Client: A histidine on a loop, with a glutamate right beside it, marks the site on my target, an SMI1 / KNR4 family protein from Campylobacter.

The target sequence is: MEWKYVKNTTIDRILEVEKQYNIKLPEDLKQCILSYNNGRPSYNIFDTQKTKNRTIKKLLSYNKEDKENIFTFANIIGEENKNCFPIAIDEFGNFICLQDNKIVLWLHETASVEFIANSFNEFLELLHK

The starting minibinder, 63 residues long, is: QTARALETRLYREALANGSEAAFEAAQAELKAALPDYDFRFYYFPPDDDDDGSPTIIIIYRKR

A model of the two together, with the target as the first chain:
Amino acid sequence: MEWKYVKNTTIDRILEVEKQYNIKLPEDLKQCILSYNNGRPSYNIFDTQKTKNRTIKKLLSYNKEDKENIFTFANIIGEENKNCFPIAIDEFGNFICLQDNKIVLWLHETASVEFIANSFNEFLELLHK
Amino acid sequence: QTARALETRLYREALANGSEAAFEAAQAELKAALPDYDFRFYYFPPDDDDDGSPTIIIIYRKR
Repeated sequence: MEWKYVKNTTIDRILEVEKQYNIKLPEDLKQCILSYNNGRPSYNIFDTQKTKNRTIKKLLSYNKEDKENIFTFANIIGEENKNCFPIAIDEFGNFICLQDNKIVLWLHETASVEFIANSFNEFLELLHK
Repeated sequence: QTARALETRLYREALANGSEAAFEAAQAELKAALPDYDFRFYYFPPDDDDDGSPTIIIIYRKR
């Protein structure tokens, strides 16, 4: 799987996010962020138990200077659901989030949460063309 | 017919035109058509090295 539009980040920037939001990011997610921060995966379609043909647009950036960054999107969803930490987005305004160490989709139309996967690597394994 | 259907149409129109002006027009139309709703709108233009796809977020809740 290829990743486009990667903007490199650092472990210090990831640690800053963990400190600011009082969260411990899973190690598999941190390794992906270090390699592919801000990236768009070439396999970008996934199915949940509830819904087929969900998409991922990109990972949110851990760099404050990037437009679609963790800080901006965490503030947006923090007014809607304080138990969701956003890590990626789709093209339709939905947020792919960490919640209780699982990967979930926050749906903007209903404010509901849909389960995706038990870990970030499991989520990546769901991605297809 | 519904808030979701109108939002979907206007979202597609704003994405197809790729402009903040189109998105602002969609905002005005949504507010006029759905006066009982509170809206939060976010527009993120594409990065300079991206393929030109903006991110549009429309969050709406009935009062």

Consultant: Those are target H108 and E109, which face the binder's first helix. Two binder strands cover a hydrophobic patch around target F73 and I76, and the acidic loop between them reaches target K7 and R40. All structures and mutation effects here are computed, not measured.

Client: What does E7R do? Binder E7, in the first helix, hydrogen-bonds to target H108 and lies close to E109.

Consultant: It is predicted to be beneficial and becomes the running best. Arginine keeps the hydrogen bond and forms a salt bridge with target E109, so the gain probably comes from turning repulsion into attraction.

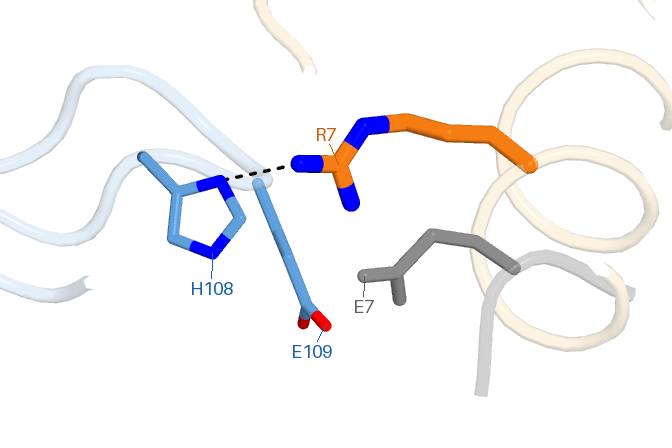
E7R beside target H108 and E109, with the old side chain gray, the new one orange and target residues blue. Each close-up shows one of several predicted models, with close polar atoms joined by dashes; only those that persist from model to model count as bonds in the text.

Client: And R7K+P46V? It changes that arginine and a loop proline whose backbone hydrogen-bonds to target K67.

Consultant: The pair is predicted to be neutral and is not kept. Lysine makes the same contacts as arginine, while valine only grazes target K67. Either positive side chain seems to suit position 7.

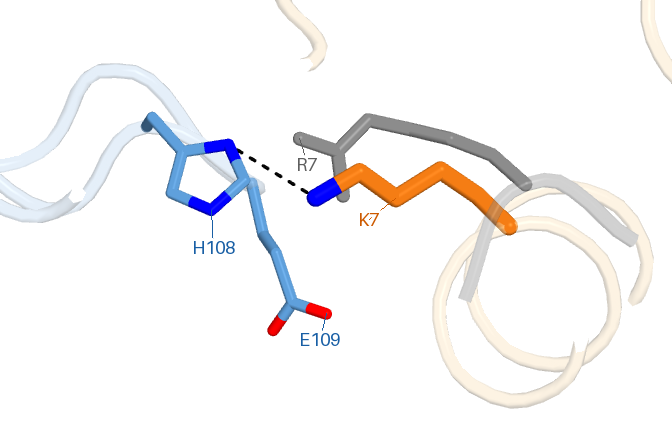
R7K with target H108 and E109.

Client: What about Y11L+Y42R+F44K+D48Y? Binder Y11 rests on target F92 and H108. In the first strand, Y42 lies on target I76 and F44 on target E68, T72, F73 and I76, while loop residue D48 brushes target K67.

Consultant: It ranks far lower, with no reliable placement of the binder. Putting charges against the hydrophobic patch is a plausible cause, but no single mutation can be blamed.

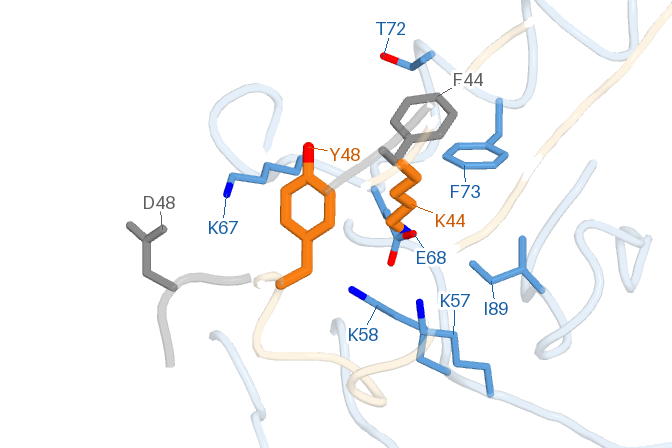
F44K and D48Y, laid onto the earlier design's pose, with target K67, E68, T72 and F73.

Client: How does S53E+I57M fare? The backbone of binder S53 hydrogen-bonds to target K57, and binder I57, in the second strand, sits against target F95 and H108.

Consultant: The modelled interface deteriorates sharply. The glutamate finds no lasting partner, methionine meets target F73, G93 and F95, and the first helix loses contacts with target F92 and H108. Either mutation might unsettle the fit.

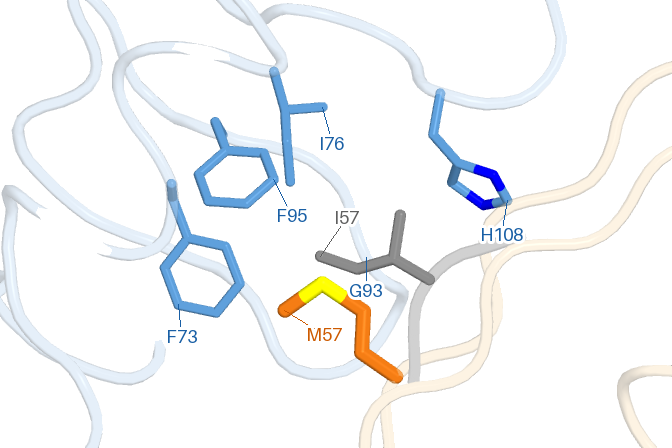
I57M among target F73, G93, F95 and H108.

Client: What of R4E+L15Y, in the first helix? Binder R4 skims target E109 and T110, and L15 leans on target F92.

Consultant: It ranks about level, so the running best stands. The new glutamate hardly reaches target E109, and tyrosine settles against target E91, perhaps trading one contact for a comparable one.

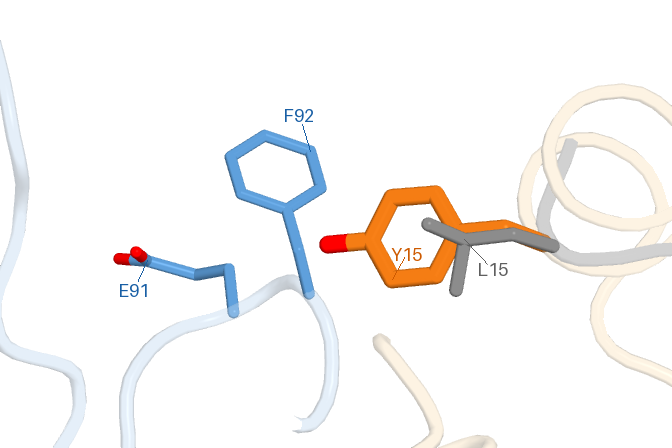
L15Y near target E91 and F92.

Client: And T8K+D47E+D48A+D50I? Binder T8 grazes target E109. In the loop, D47 pairs with target K7 and K58, D48 brushes target K67, and D50 touches target Y5 and pairs with target R40.

Consultant: This variant is far superior by the score, and all four mutations carry forward. Binder E47 now forms a salt bridge with target R40, and I50 lies against target Y5 and R40. Binder K8 only skims target E109, and A48 has no stable contact. A less acidic loop with a hydrophobic side chain for the target's tyrosine may fit better, though the credit cannot be divided.

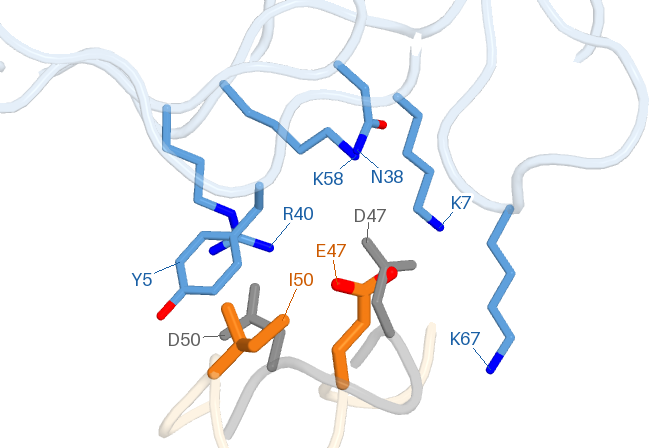
D47E and D50I with target Y5, K7, R40 and K58.

Client: What happens with K8S+I58V? Binder K8 has that faint contact, and I58 hydrogen-bonds through its backbone to target H108.

Consultant: It is expected to be a much weaker binder. Serine makes no lasting contact, valine keeps the backbone bond, and binder I50 leaves target R40. These small shifts do not reveal which mutation matters.

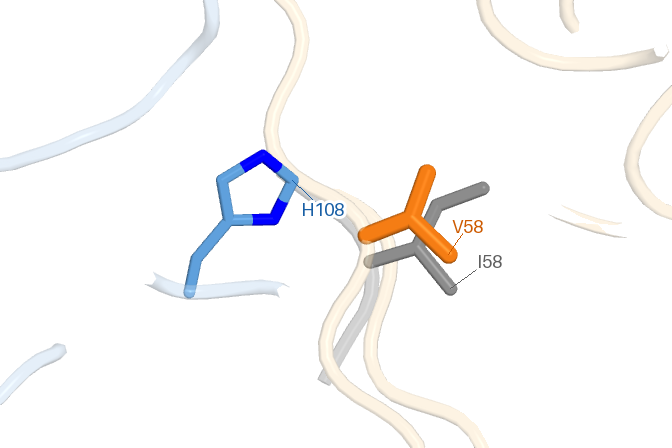
I58V beside target H108.

Client: Consider L15Y+Y42V+F44L+D51N. Binder L15 touches target F92, Y42 and F44 cover target I76, and D51 forms salt bridges with target R40 and K57.

Consultant: The combination is predicted to be strongly deleterious. Binder Y15 has no stable partner, V42 scarcely reaches the patch, L44 misses target I76, and N51 loses both salt bridges. Thinner hydrophobic cover and the lost charge could both contribute.

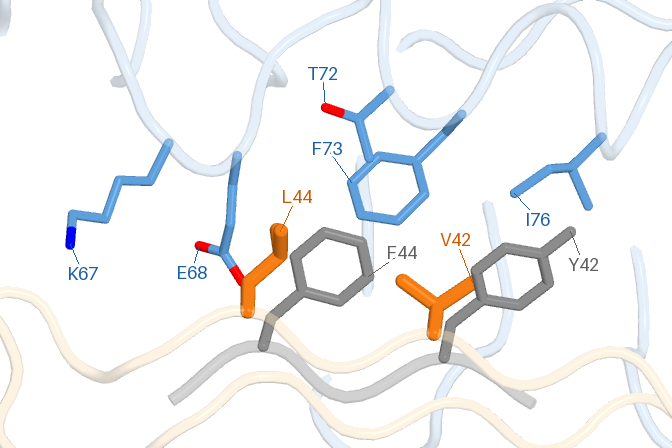
F44L and Y42V with target E68, T72, F73 and I76.

Client: How about K31L+I58V? Binder K31, in the second helix, has no regular target contact, and I58 has its backbone bond.

Consultant: It ranks far below the running best. Leucine also stays clear of the target and valine keeps the bond, but binder Y11 comes off target H108, and L15 off target F92. The valine is a suspect, though it is not isolated here.

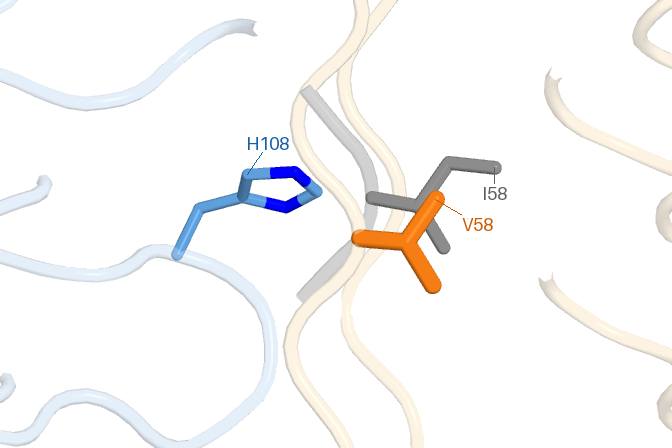
I58V and target H108.

Client: And R4L+I58V? In the running best, binder R4 forms a salt bridge with target E109.

Consultant: The modelled interface deteriorates greatly. Leucine touches target E109 but cannot pair with its charge, and binder Y11 and L15 lose the same contacts again. Either mutation could be responsible.

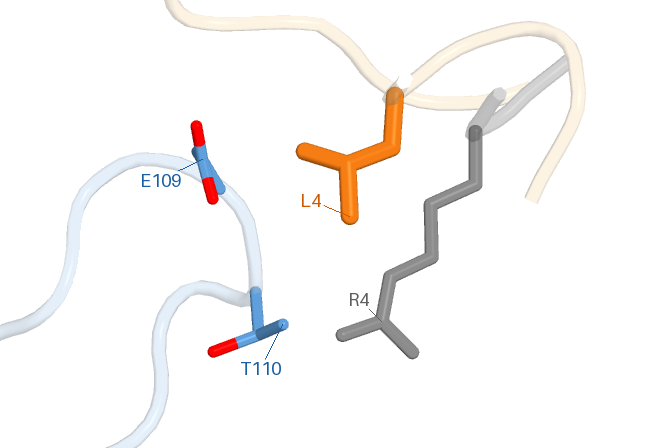
R4L near target E109 and T110.

Client: What does D49E do alone? This binder loop aspartate has no consistent target partner.

Consultant: It is far inferior by the score. Glutamate has no partner either, and binder R40 loses its hydrogen bond to the backbone of target I76. The contacts do not explain so large a drop.

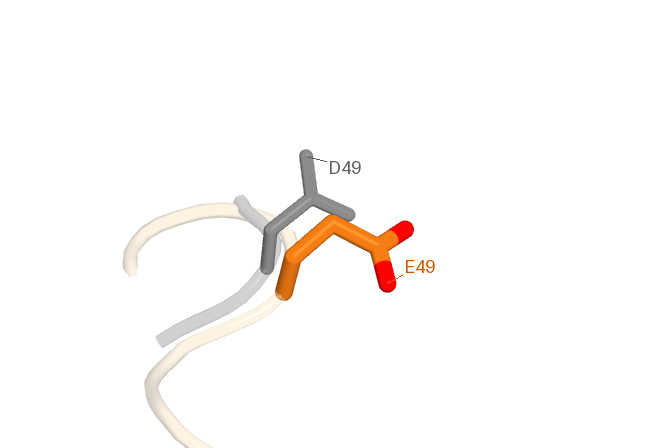
D49E, with no target residue close enough to draw.

Client: What about I56T+I58L+Y60A+R61K, along the second strand? Binder I56 skims target F92, G93 and H108, I58 bonds to target H108, Y60 grazes target E109, and R61 pairs with target E80.

Consultant: A much weaker binder is expected. Leucine preserves the backbone bond, threonine and alanine make only glancing contacts, and lysine loses the salt bridge. Arginine's longer reach may matter, but the other mutations cloud that reading.

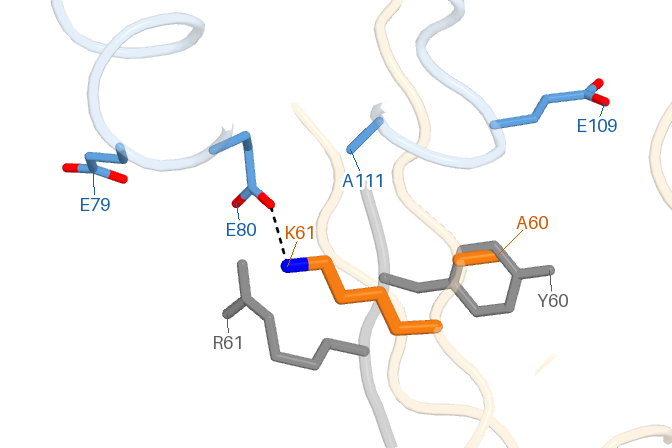
R61K and Y60A with target E79, E80, E109 and A111.

Client: And I58V by itself, where the binder's backbone bonds to target H108?

Consultant: It ranks far lower, so it could suffice to explain the earlier losses that include it. The backbone bond survives, yet binder Y11 and L15 again slip off target H108 and F92. Isoleucine's shape may support the binder's own fold, although those helix contacts are not lost in every variant at this position.

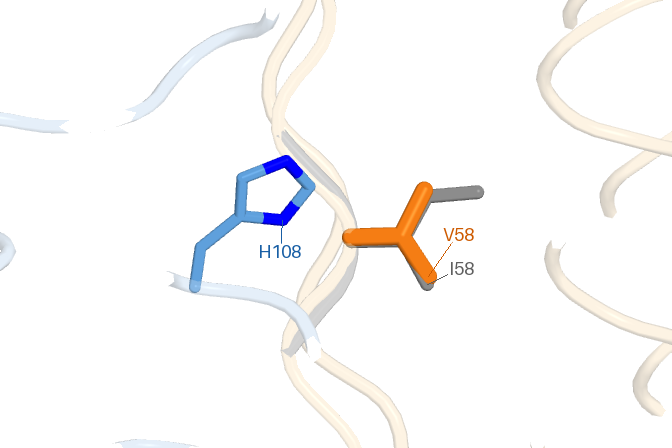
The lone I58V mutation next to target H108.

Client: How does R7T+R40E+Y42R+I50Q do? Binder R7 engages target H108 and E109, binder R40 pairs with target E79 and E80, Y42 covers target I76, and I50 meets target Y5 and R40.

Consultant: It is predicted to be highly deleterious, and no dependable bound arrangement emerges. A glutamate facing two target glutamates should be repelled, but that is only one of several possible causes.

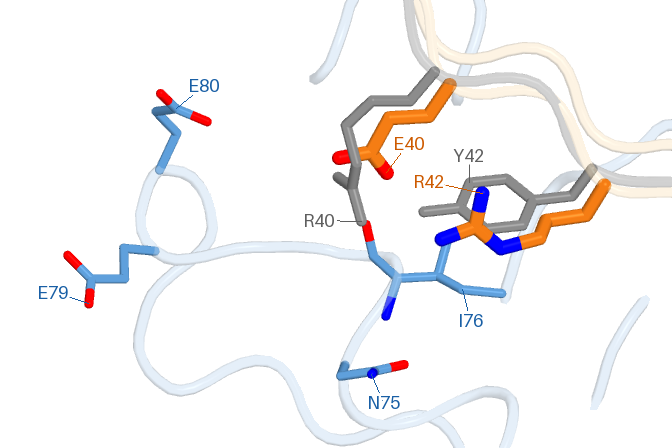
R40E and Y42R with target N75, I76, E79 and E80.

Client: What of K31L+Y60G? Binder K31 lacks a target partner, and Y60 only brushes target E109.

Consultant: The modelled interface improves, making this the running best. Binder L31 still has no partner, but G60 forms a backbone-to-backbone hydrogen bond with target E109. Binder K8 gains a salt bridge to that glutamate, and R7 moves its hydrogen bond from target H108 to the E109 backbone. Glycine may let the strand approach more closely, though its effect is not separated from that of K31L.

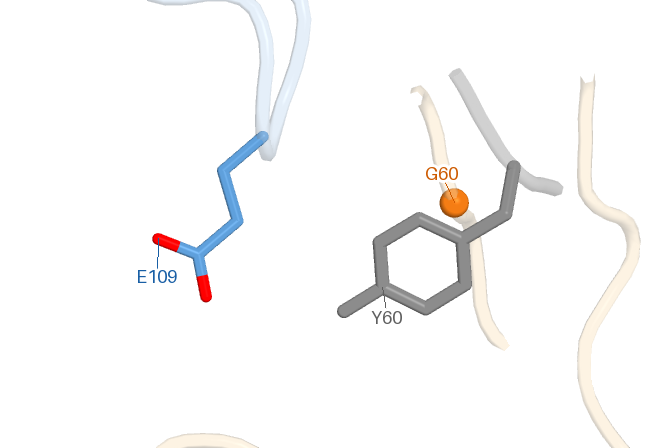
Y60G beside target E109.

Client: And S53I? In the running best, this binder loop serine has no lasting target contact.

Consultant: By the score, it is markedly inferior. Isoleucine finds no partner, and binder K8 loses target E109. Binder E47 exchanges target K7 for K58 and nears the like-charged target E68. A rearranged loop may be the cause.

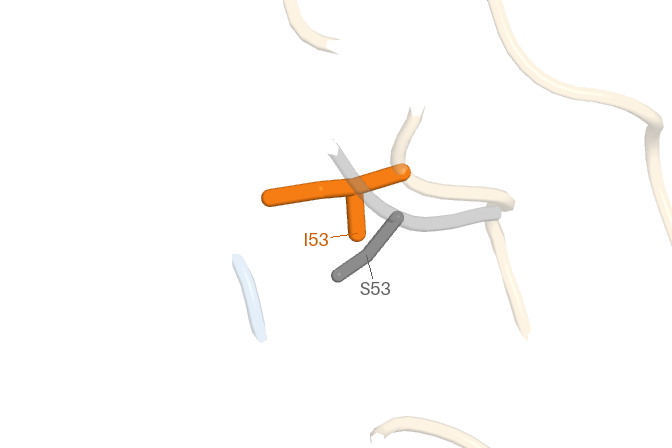
S53I, with no target residue near enough to show.

Client: Which design comes out best overall?

Consultant: The one carrying E7R+T8K+K31L+D47E+D48A+D50I+Y60G. It ranks far above the start, and its interface is predicted with confidence.

Its sequence is: QTARALRKRLYREALANGSEAAFEAAQAELLAALPDYDFRFYYFPPEADIDGSPTIIIIGRKR

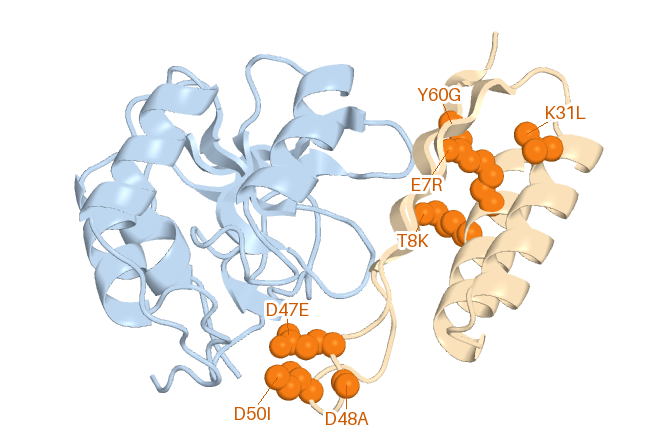
The whole final complex, with the target pale blue, the binder pale orange and side chains that differ from the start as orange spheres.

Client: So what does this target want from a binder?

Consultant: The predictions favor positive side chains facing its glutamates: arginine or lysine at binder position 7, and perhaps lysine at 8, for target E109, with arginines at 40 and 61 for target E79 and E80. They favor aromatics at binder 42 and 44 and isoleucines at 57 and 59 over target F73, I76, F95 and W106, while binder Y11 and L15 cover target F92. Binder I58 and G60 supply backbone hydrogen bonds to target H108 and E109. In the loop, the preferred design sets hydrophobic I50 on target Y5 and keeps acids at 47 and 51 for target K7, R40 and K57.

They disfavor I58V, D49E and S53I, each costly alone even though those side chains make no steady target contact. On the less certain evidence of combined mutations, they also argue against charged or smaller residues at binder 42 and 44, and against an acid at binder 40.